# Reading a minibinder's interface with a Metallibacterium dehydratase

The starting design is a 93-residue minibinder that rests its helices and a strand against its target, a dehydratase from Metallibacterium.

Target sequence: MSAQVLRSTLCVAPTHACLAGHFPGRPLVPAVLLLDALAGLLETRGQRMLGLSEAKFLAPLLPGEHAALEIVAIDAAQWRFHIIRADTLIACGRVRVAPA

Starting design: SRKRKVKFRPKGAKFTIEEIFEEEVLLMIVLGAIDFYRKNKHLSKEEFKRKFDEFLEEAREYFGSFLSEESVEAIIQLLKALFYGYEELEASQ

Predicted structure:
């Protein structure tokens, strides 16, 4: 079965109210926003995220920076993901999914 | 697997999850965090903080009913790391 790949971009505006007001002391895009973007990308393909089986958050993403989200099907129930800014890996791992 | 591991790294929002909890627990942790964010991201700073503290307490009560204190504390720290990052948790002590 051919590997299925989904790609998208993420950029959180520097003026996004929830960054400064809701996540105090953080000049960084919170990991939950990265996870929400991942879940949203899966939802565009009719997939519901059931959870994270492996996840690493390796480097910060700043507001205004562009990151590429890439998810690759391993099989019907698992997808591998990478979130990359230029040549820097921001996050990676595996998610469990089911049809929505 | 019954083994549960949550690794936190002290730099930025860096952490590693090498073992998943049982499917129901993992579903509640990750989807609960995303759901909370989606529902509350438009609130004022003060309202968001209050809601998040309530969310953490609700999670502590819920998971405390069937998980060890060690597991519950790991879940609470994971939730905090998803929203604030490890450096903020360190500073708040």
């Amino acid at each position: 079965m051919s590997a299925q790949v989904l790609r998208s971009t993420l950029c959180v505006a520097p003026t996004h109210a929830c960054l400064a007001g809701h996540f105090p002391g953080r000049p960084l895009v919170p990991a939950v926003l990265l996870l929400d973007a991942l879940a949203g990308l899966l939802e565009t393909r009719g997939q519901r995220m059931l959870g994270l089986s492996e996840a690493k958050f390796l480097a910060p993403l700043l507001p205004g920076e562009h990151a590429a989200l890439e998810i690759v099907a391993i099989d019907a129930a698992q997808w591998r993901f990478h979130i990359i800014r230029a040549d820097t890996l921001i996050a990676c791992g595996r998610v469990r999914v089911a049809p929505a | 697997s019954r083994k549960r591991k949550v690794k936190f790294r002290p730099k930025g929002a860096k952490f590693t999850i090498e073992e998943i909890f049982e499917e129901e627990v993992l579903l509640m942790i990750v989807l609960g965090a995303i759901d909370f964010y989606r529902k509350n991201k438009h609130l004022s700073k003060e309202e968001f903080k209050r809601k998040f503290d309530e969310f953490l307490e609700e999670a502590r009560e819920y998971f405390g009913s069937f998980l060890s204190e060690e597991s519950v504390e790991a879940i609470i720290q994971l939730l905090k790391a998803l929203f604030y990052g490890y450096e903020e948790l360190e500073a708040s002590q």

The binder's first helix brings Ile34, Tyr37 and Arg38 against the target helix carrying Asp36. Its second and third helices meet the target around His22 and Phe23, while binder Phe15 and Ile17 form backbone hydrogen bonds with a target strand at Phe57 and Ala55.

Each variant makes one or more replacements in the current lead, the best design so far, and is compared with it. All structures, gains, losses and neutral effects here are computed, not measured.

## The helical face

What does Ile34Arg do in the binder's first helix?

Prediction: It is expected to hurt. Ile34 lies against target Leu35 and Asp36, whereas arginine meets target Ala39 and forms salt bridges with Asp36 and Glu43. The binder also moves, losing its backbone hydrogen bonds to target Ala55 and Phe57, a cost that may outweigh the new charge pairs.

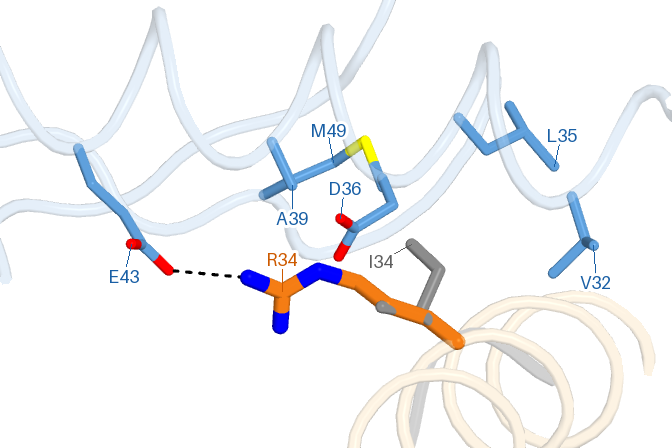
Ile34Arg near target Leu35, Asp36 and Glu43, with the old side chain gray, the new one orange and target residues blue. Only one of the repeated predictions is pictured each time, with dashes for its possible hydrogen bonds; only those that persist from model to model count as bonds in the text.

How does Lys45Pro fare at the start of the second helix?

Prediction: It is predicted to improve binding and becomes the current lead. Both side chains touch target Gly21, so the contacts do not explain the gain. Proline often suits a helix's first turn and may steady this one.

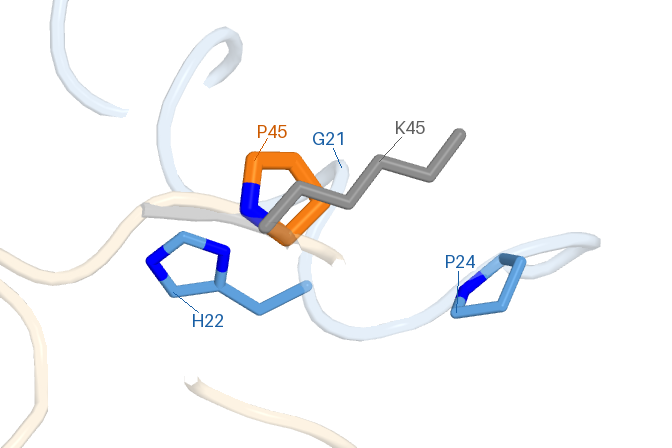
Lys45Pro beside target Gly21, His22 and Pro24.

Back in the first helix, what comes of Ile34Thr?

Prediction: A large loss is predicted. Threonine still reaches target Leu35 but gives up Asp36, and the binder settles differently. Since both a long charged residue and a small polar one fare poorly, this position probably favors isoleucine's hydrophobic bulk.

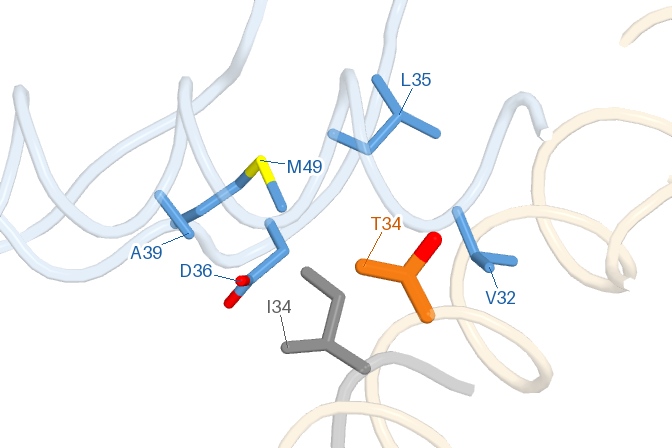
Ile34Thr among target Val32, Leu35 and Asp36.

One turn along, what is the effect of Arg38Tyr?

Prediction: The variant is expected to be a weaker binder. Arg38 forms salt bridges with target Asp36 and Glu43; tyrosine touches and hydrogen-bonds to Asp36 alone. The binder repositions, and its Ile34 loses target Leu35. Removing a positive charge beside two acids is a likely cause.

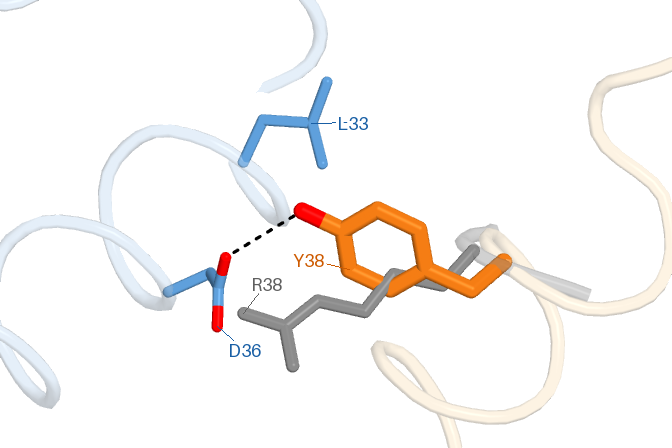
Arg38Tyr near target Leu33 and Asp36, with the old binder overlaid on the new pose.

What happens with Leu43Arg + Phe83Gln, in a loop and the third helix?

Prediction: The pair is predicted to be severely damaging. Binder Leu43 has no consistent partner in the current lead, and arginine only grazes target Ala17. Binder Phe83 rests against target Val32, while glutamine merely brushes Val32 and Pro30 as the binder moves. Lost hydrophobic contact is plausible, but neither replacement is tested alone.

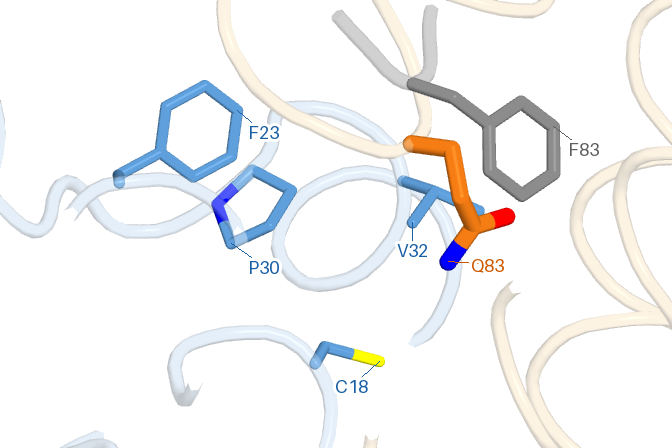
Phe83Gln with target Phe23, Pro30 and Val32.

## The strands and the first helix

Does Glu87Lys, in the binder's third strand, make a difference?

Prediction: It is predicted to impair binding. Neither side chain holds a lasting contact with the target, and binder Leu82 even gains one with target Phe57. The contacts leave the loss unexplained, though the charge reversal could act at longer range.

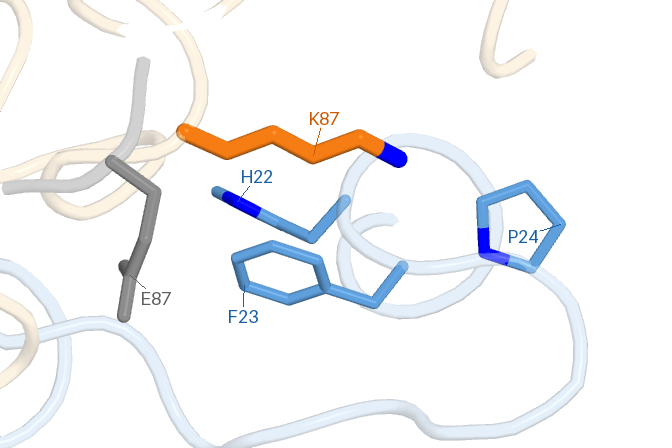
Glu87Lys with target His22, Phe23 and Pro24, the old binder superimposed on the new pose.

How about Glu18Met + Glu23Phe, in the second strand and first helix?

Prediction: This is expected to be a much weaker binder. Methionine loses Glu18's faint contact with target Ser53, phenylalanine leans against target Arg96 where Glu23 only skimmed it, and the binder changes position. Removing two negative charges, one near that arginine, may be costly, although the effects cannot be separated.

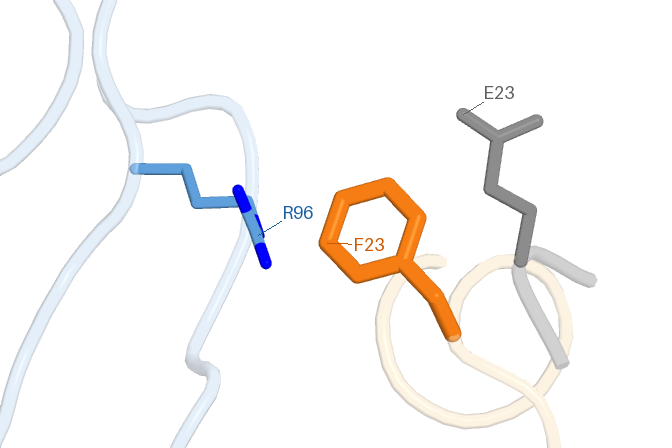
Glu23Phe beside target Arg96, with the old binder overlaid on the new pose.

What does Arg38Gln do opposite the target's acidic pair?

Prediction: It is expected to hurt badly. Glutamine offers a hydrogen bond to target Asp36 in place of the salt bridges to Asp36 and Glu43. Together with the tyrosine variant, this suggests that a neutral hydrogen bond cannot stand in for arginine's charge and reach.

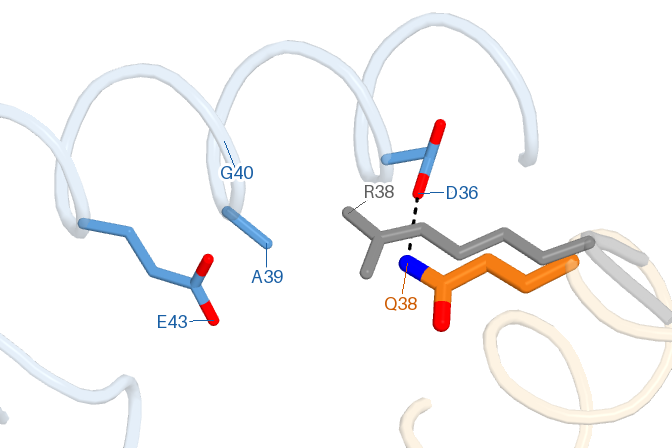
Arg38Gln facing target Asp36 and Glu43.

How does the second strand respond to Glu19Gln?

Prediction: The replacement is predicted to be tolerated, with no clear change, so the current lead stays. A marginal contact with target Ser53 disappears, as does binder Val30's contact with target Leu52. This glutamate's charge seems to contribute little.

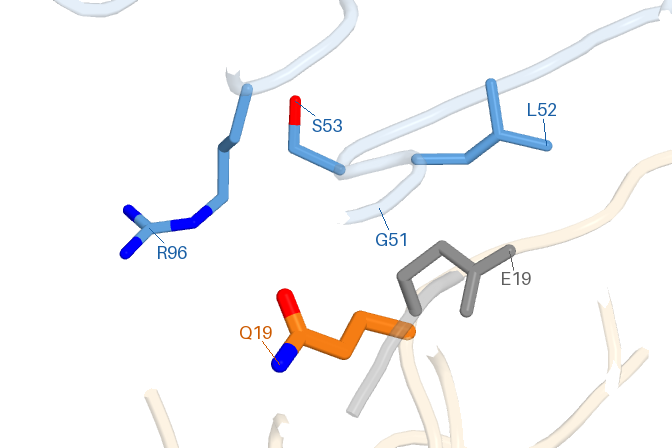
Glu19Gln near target Leu52, Ser53 and Arg96.

What follows when Tyr37Phe removes a hydroxyl from the first helix?

Prediction: The result is a predicted loss. Tyr37 lies against target Leu33 and hydrogen-bonds to His16. In a shifted binder, phenylalanine touches target Cys18, Val32, Leu33 and Asp36 but cannot make that bond. The hydroxyl appears to be worth more than the broader packing.

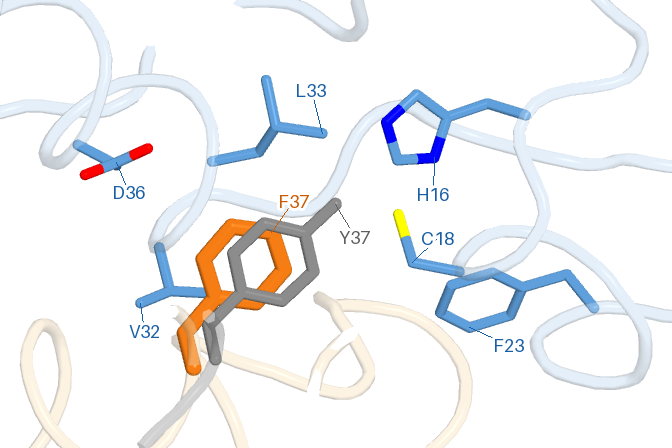
Tyr37Phe among target His16, Cys18, Leu33 and Asp36.

What about Leu31Arg + Glu87Asp, in the first helix and third strand?

Prediction: The pair is predicted to be advantageous and joins Lys45Pro in the current lead. Where Leu31 touched target Met49, arginine hydrogen-bonds to that residue's backbone and lies along target Arg48 and Leu50, despite sharing Arg48's charge. Asp87 forms a salt bridge with target Arg26 that Glu87 lacked, while binder Ile34 loses target Asp36. Either replacement, or both, could account for the gain.

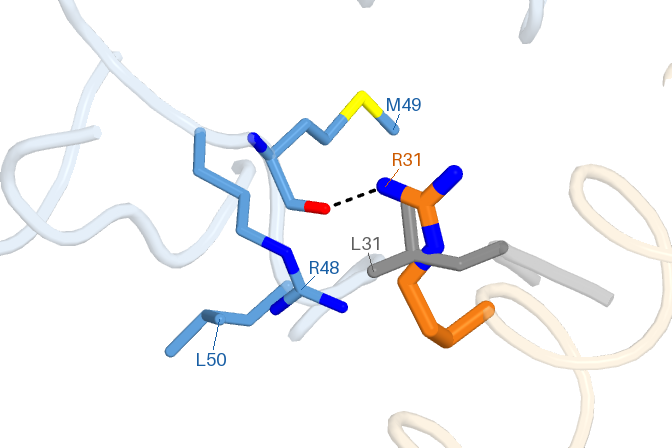
Leu31Arg alongside target Arg48, Met49 and Leu50.

## Around target His22 and Leu52

How do the added hydroxyls of Phe8Tyr + Phe48Tyr play out?

Prediction: Binding is expected to stay about the same, and the pair is not kept. Position 8, in the binder's first strand, engages the target in neither form. In the second helix, Tyr48 trades Phe48's packing against target His22 and Phe23 for a light touch on Cys18. The binder moves and its Ile34 regains target Asp36, perhaps compensating.

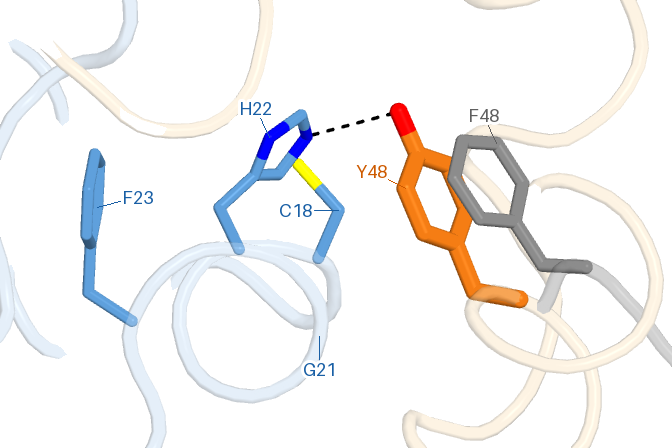
Phe48Tyr with target Cys18, His22 and Phe23.

What do the neighboring replacements Val30Gln + Arg31Met do to the first helix?

Prediction: They are predicted to be neutral, leaving the current lead in place. Gln30 keeps valine's contacts with target Gly51 and Leu52 and adds a hydrogen bond to the Leu52 backbone. Met31 retains target Leu50 but loses the Met49 backbone bond and the close approach to Arg48. These changes may offset each other.

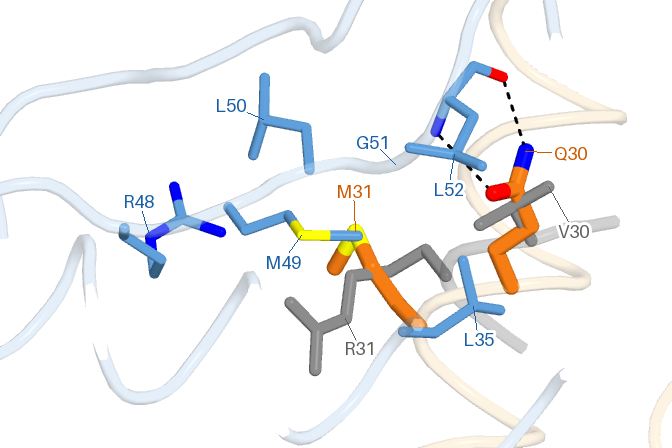
Val30Gln + Arg31Met along the target stretch from Arg48 to Leu52.

Does Ser44Ala matter in the loop before the second helix?

Prediction: It is expected to neither help nor hurt, and is not carried forward. Serine and alanine both only graze target His22, suggesting that the hydroxyl adds little.

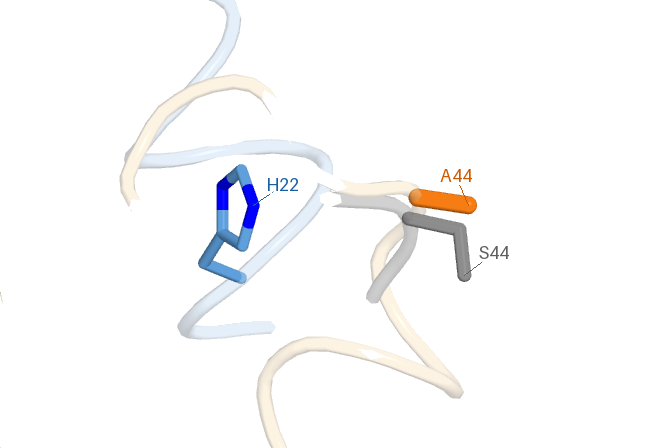
Ser44Ala next to target His22.

What does the extra carbon of Val30Ile bring?

Prediction: Predicted binding is essentially unchanged, so valine stays. Both residues sit against target Gly51 and Leu52. As with glutamine, there seems to be room for a larger side chain but no clear reward.

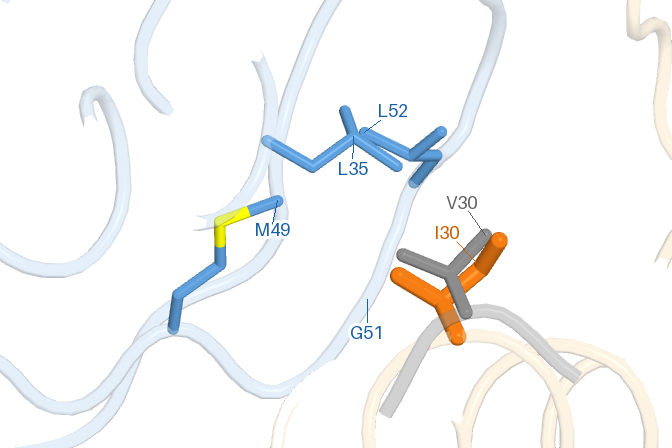
Val30Ile by target Gly51 and Leu52.

## A binder loop and the first helix's flank

How does the loop replacement Phe15Glu fare?

Prediction: It is expected to help and enters the current lead. Binder Phe15 touched the target in the starting design but no longer does so consistently, and neither does glutamate. The binder resettles: its Tyr86 meets target Ala31 and Phe57, Phe15's original partners, and its Ile34 exchanges target Met49 for Asp36. The benefit is probably indirect, arising from this new seating.

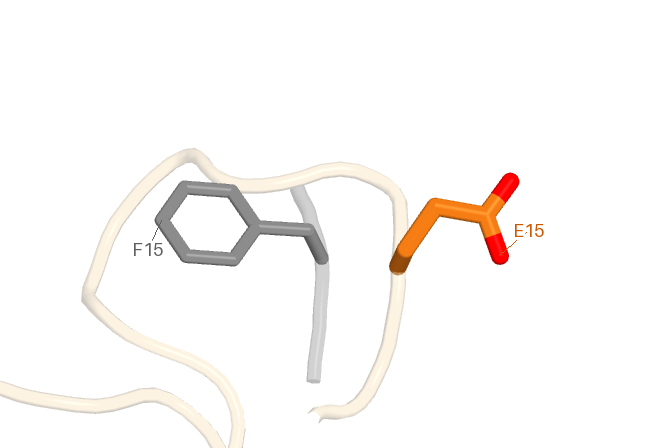
Phe15Glu with the old binder overlaid on the new pose and no target residue near enough to draw.

What happens when Arg31Glu reverses a charge in the first helix?

Prediction: It is predicted to be damaging and is not kept. Binder Arg31 now only brushes target Ala39, Glu43 and Met49. Glutamate gains a salt bridge with target Arg48, and binder Arg4 gains a hydrogen bond to the target's Leu52 backbone. These contacts do not explain the loss, though repulsion from target Glu43 is one possibility.

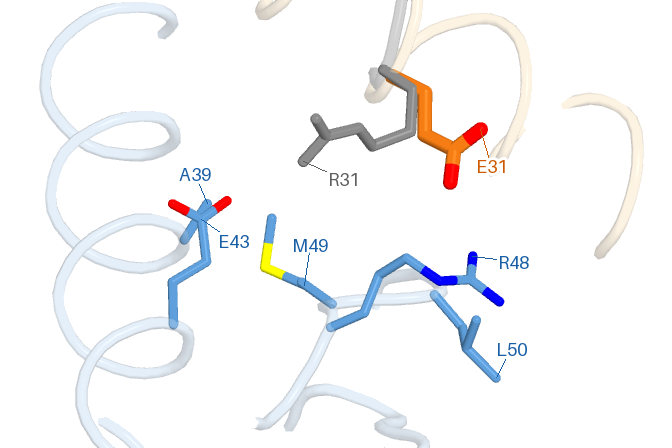
Arg31Glu near target Glu43, Arg48 and Met49.

## What this target wants

The best design overall carries Phe15Glu + Leu31Arg + Lys45Pro + Glu87Asp. It is expected to be a much stronger binder than the start, and its interface is modelled with confidence. Backbone hydrogen bonds to target Phe57 and Ala55 now come from Leu89 and Ala91 in the binder's third strand.

Final design: SRKRKVKFRPKGAKETIEEIFEEEVLLMIVRGAIDFYRKNKHLSPEEFKRKFDEFLEEAREYFGSFLSEESVEAIIQLLKALFYGYDELEASQ

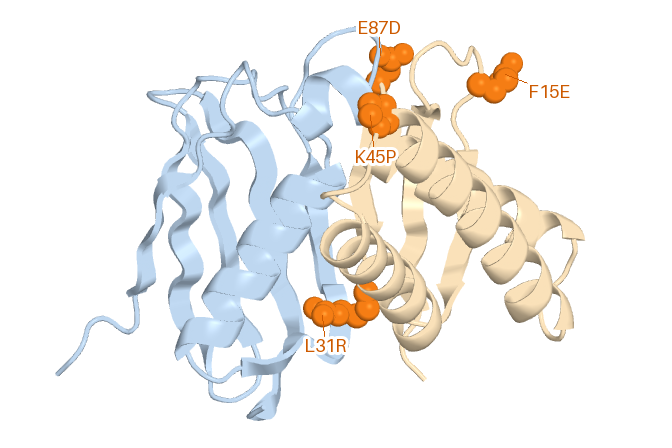
The final complex, with the target pale blue, the binder pale orange and side chains that differ from the start as orange spheres.

The predictions favor a binder whose first helix presents a hydrophobic isoleucine at position 34 to target Leu35, a tyrosine with its hydroxyl at 37, and an arginine at 38 to bridge target Asp36 and Glu43. Less certainly, because the evidence comes from paired replacements, they favor an aromatic binder residue at 83 against target Phe23 and Val32, and a glutamate at 23 opposite target Arg96.

Around that center, they favor proline at binder position 45, glutamate over phenylalanine at 15, and arginine at 31 together with aspartate at 87. Positions 19, 30 and 44 appear forgiving of the replacements tried.

They argue against polar or charged residues at binder position 34, neutral ones at 38, lysine at 87 and glutamate at 31. A new salt bridge alone is a poor guide: Ile34Arg and Arg31Glu both add charge pairing, yet both are predicted to weaken binding.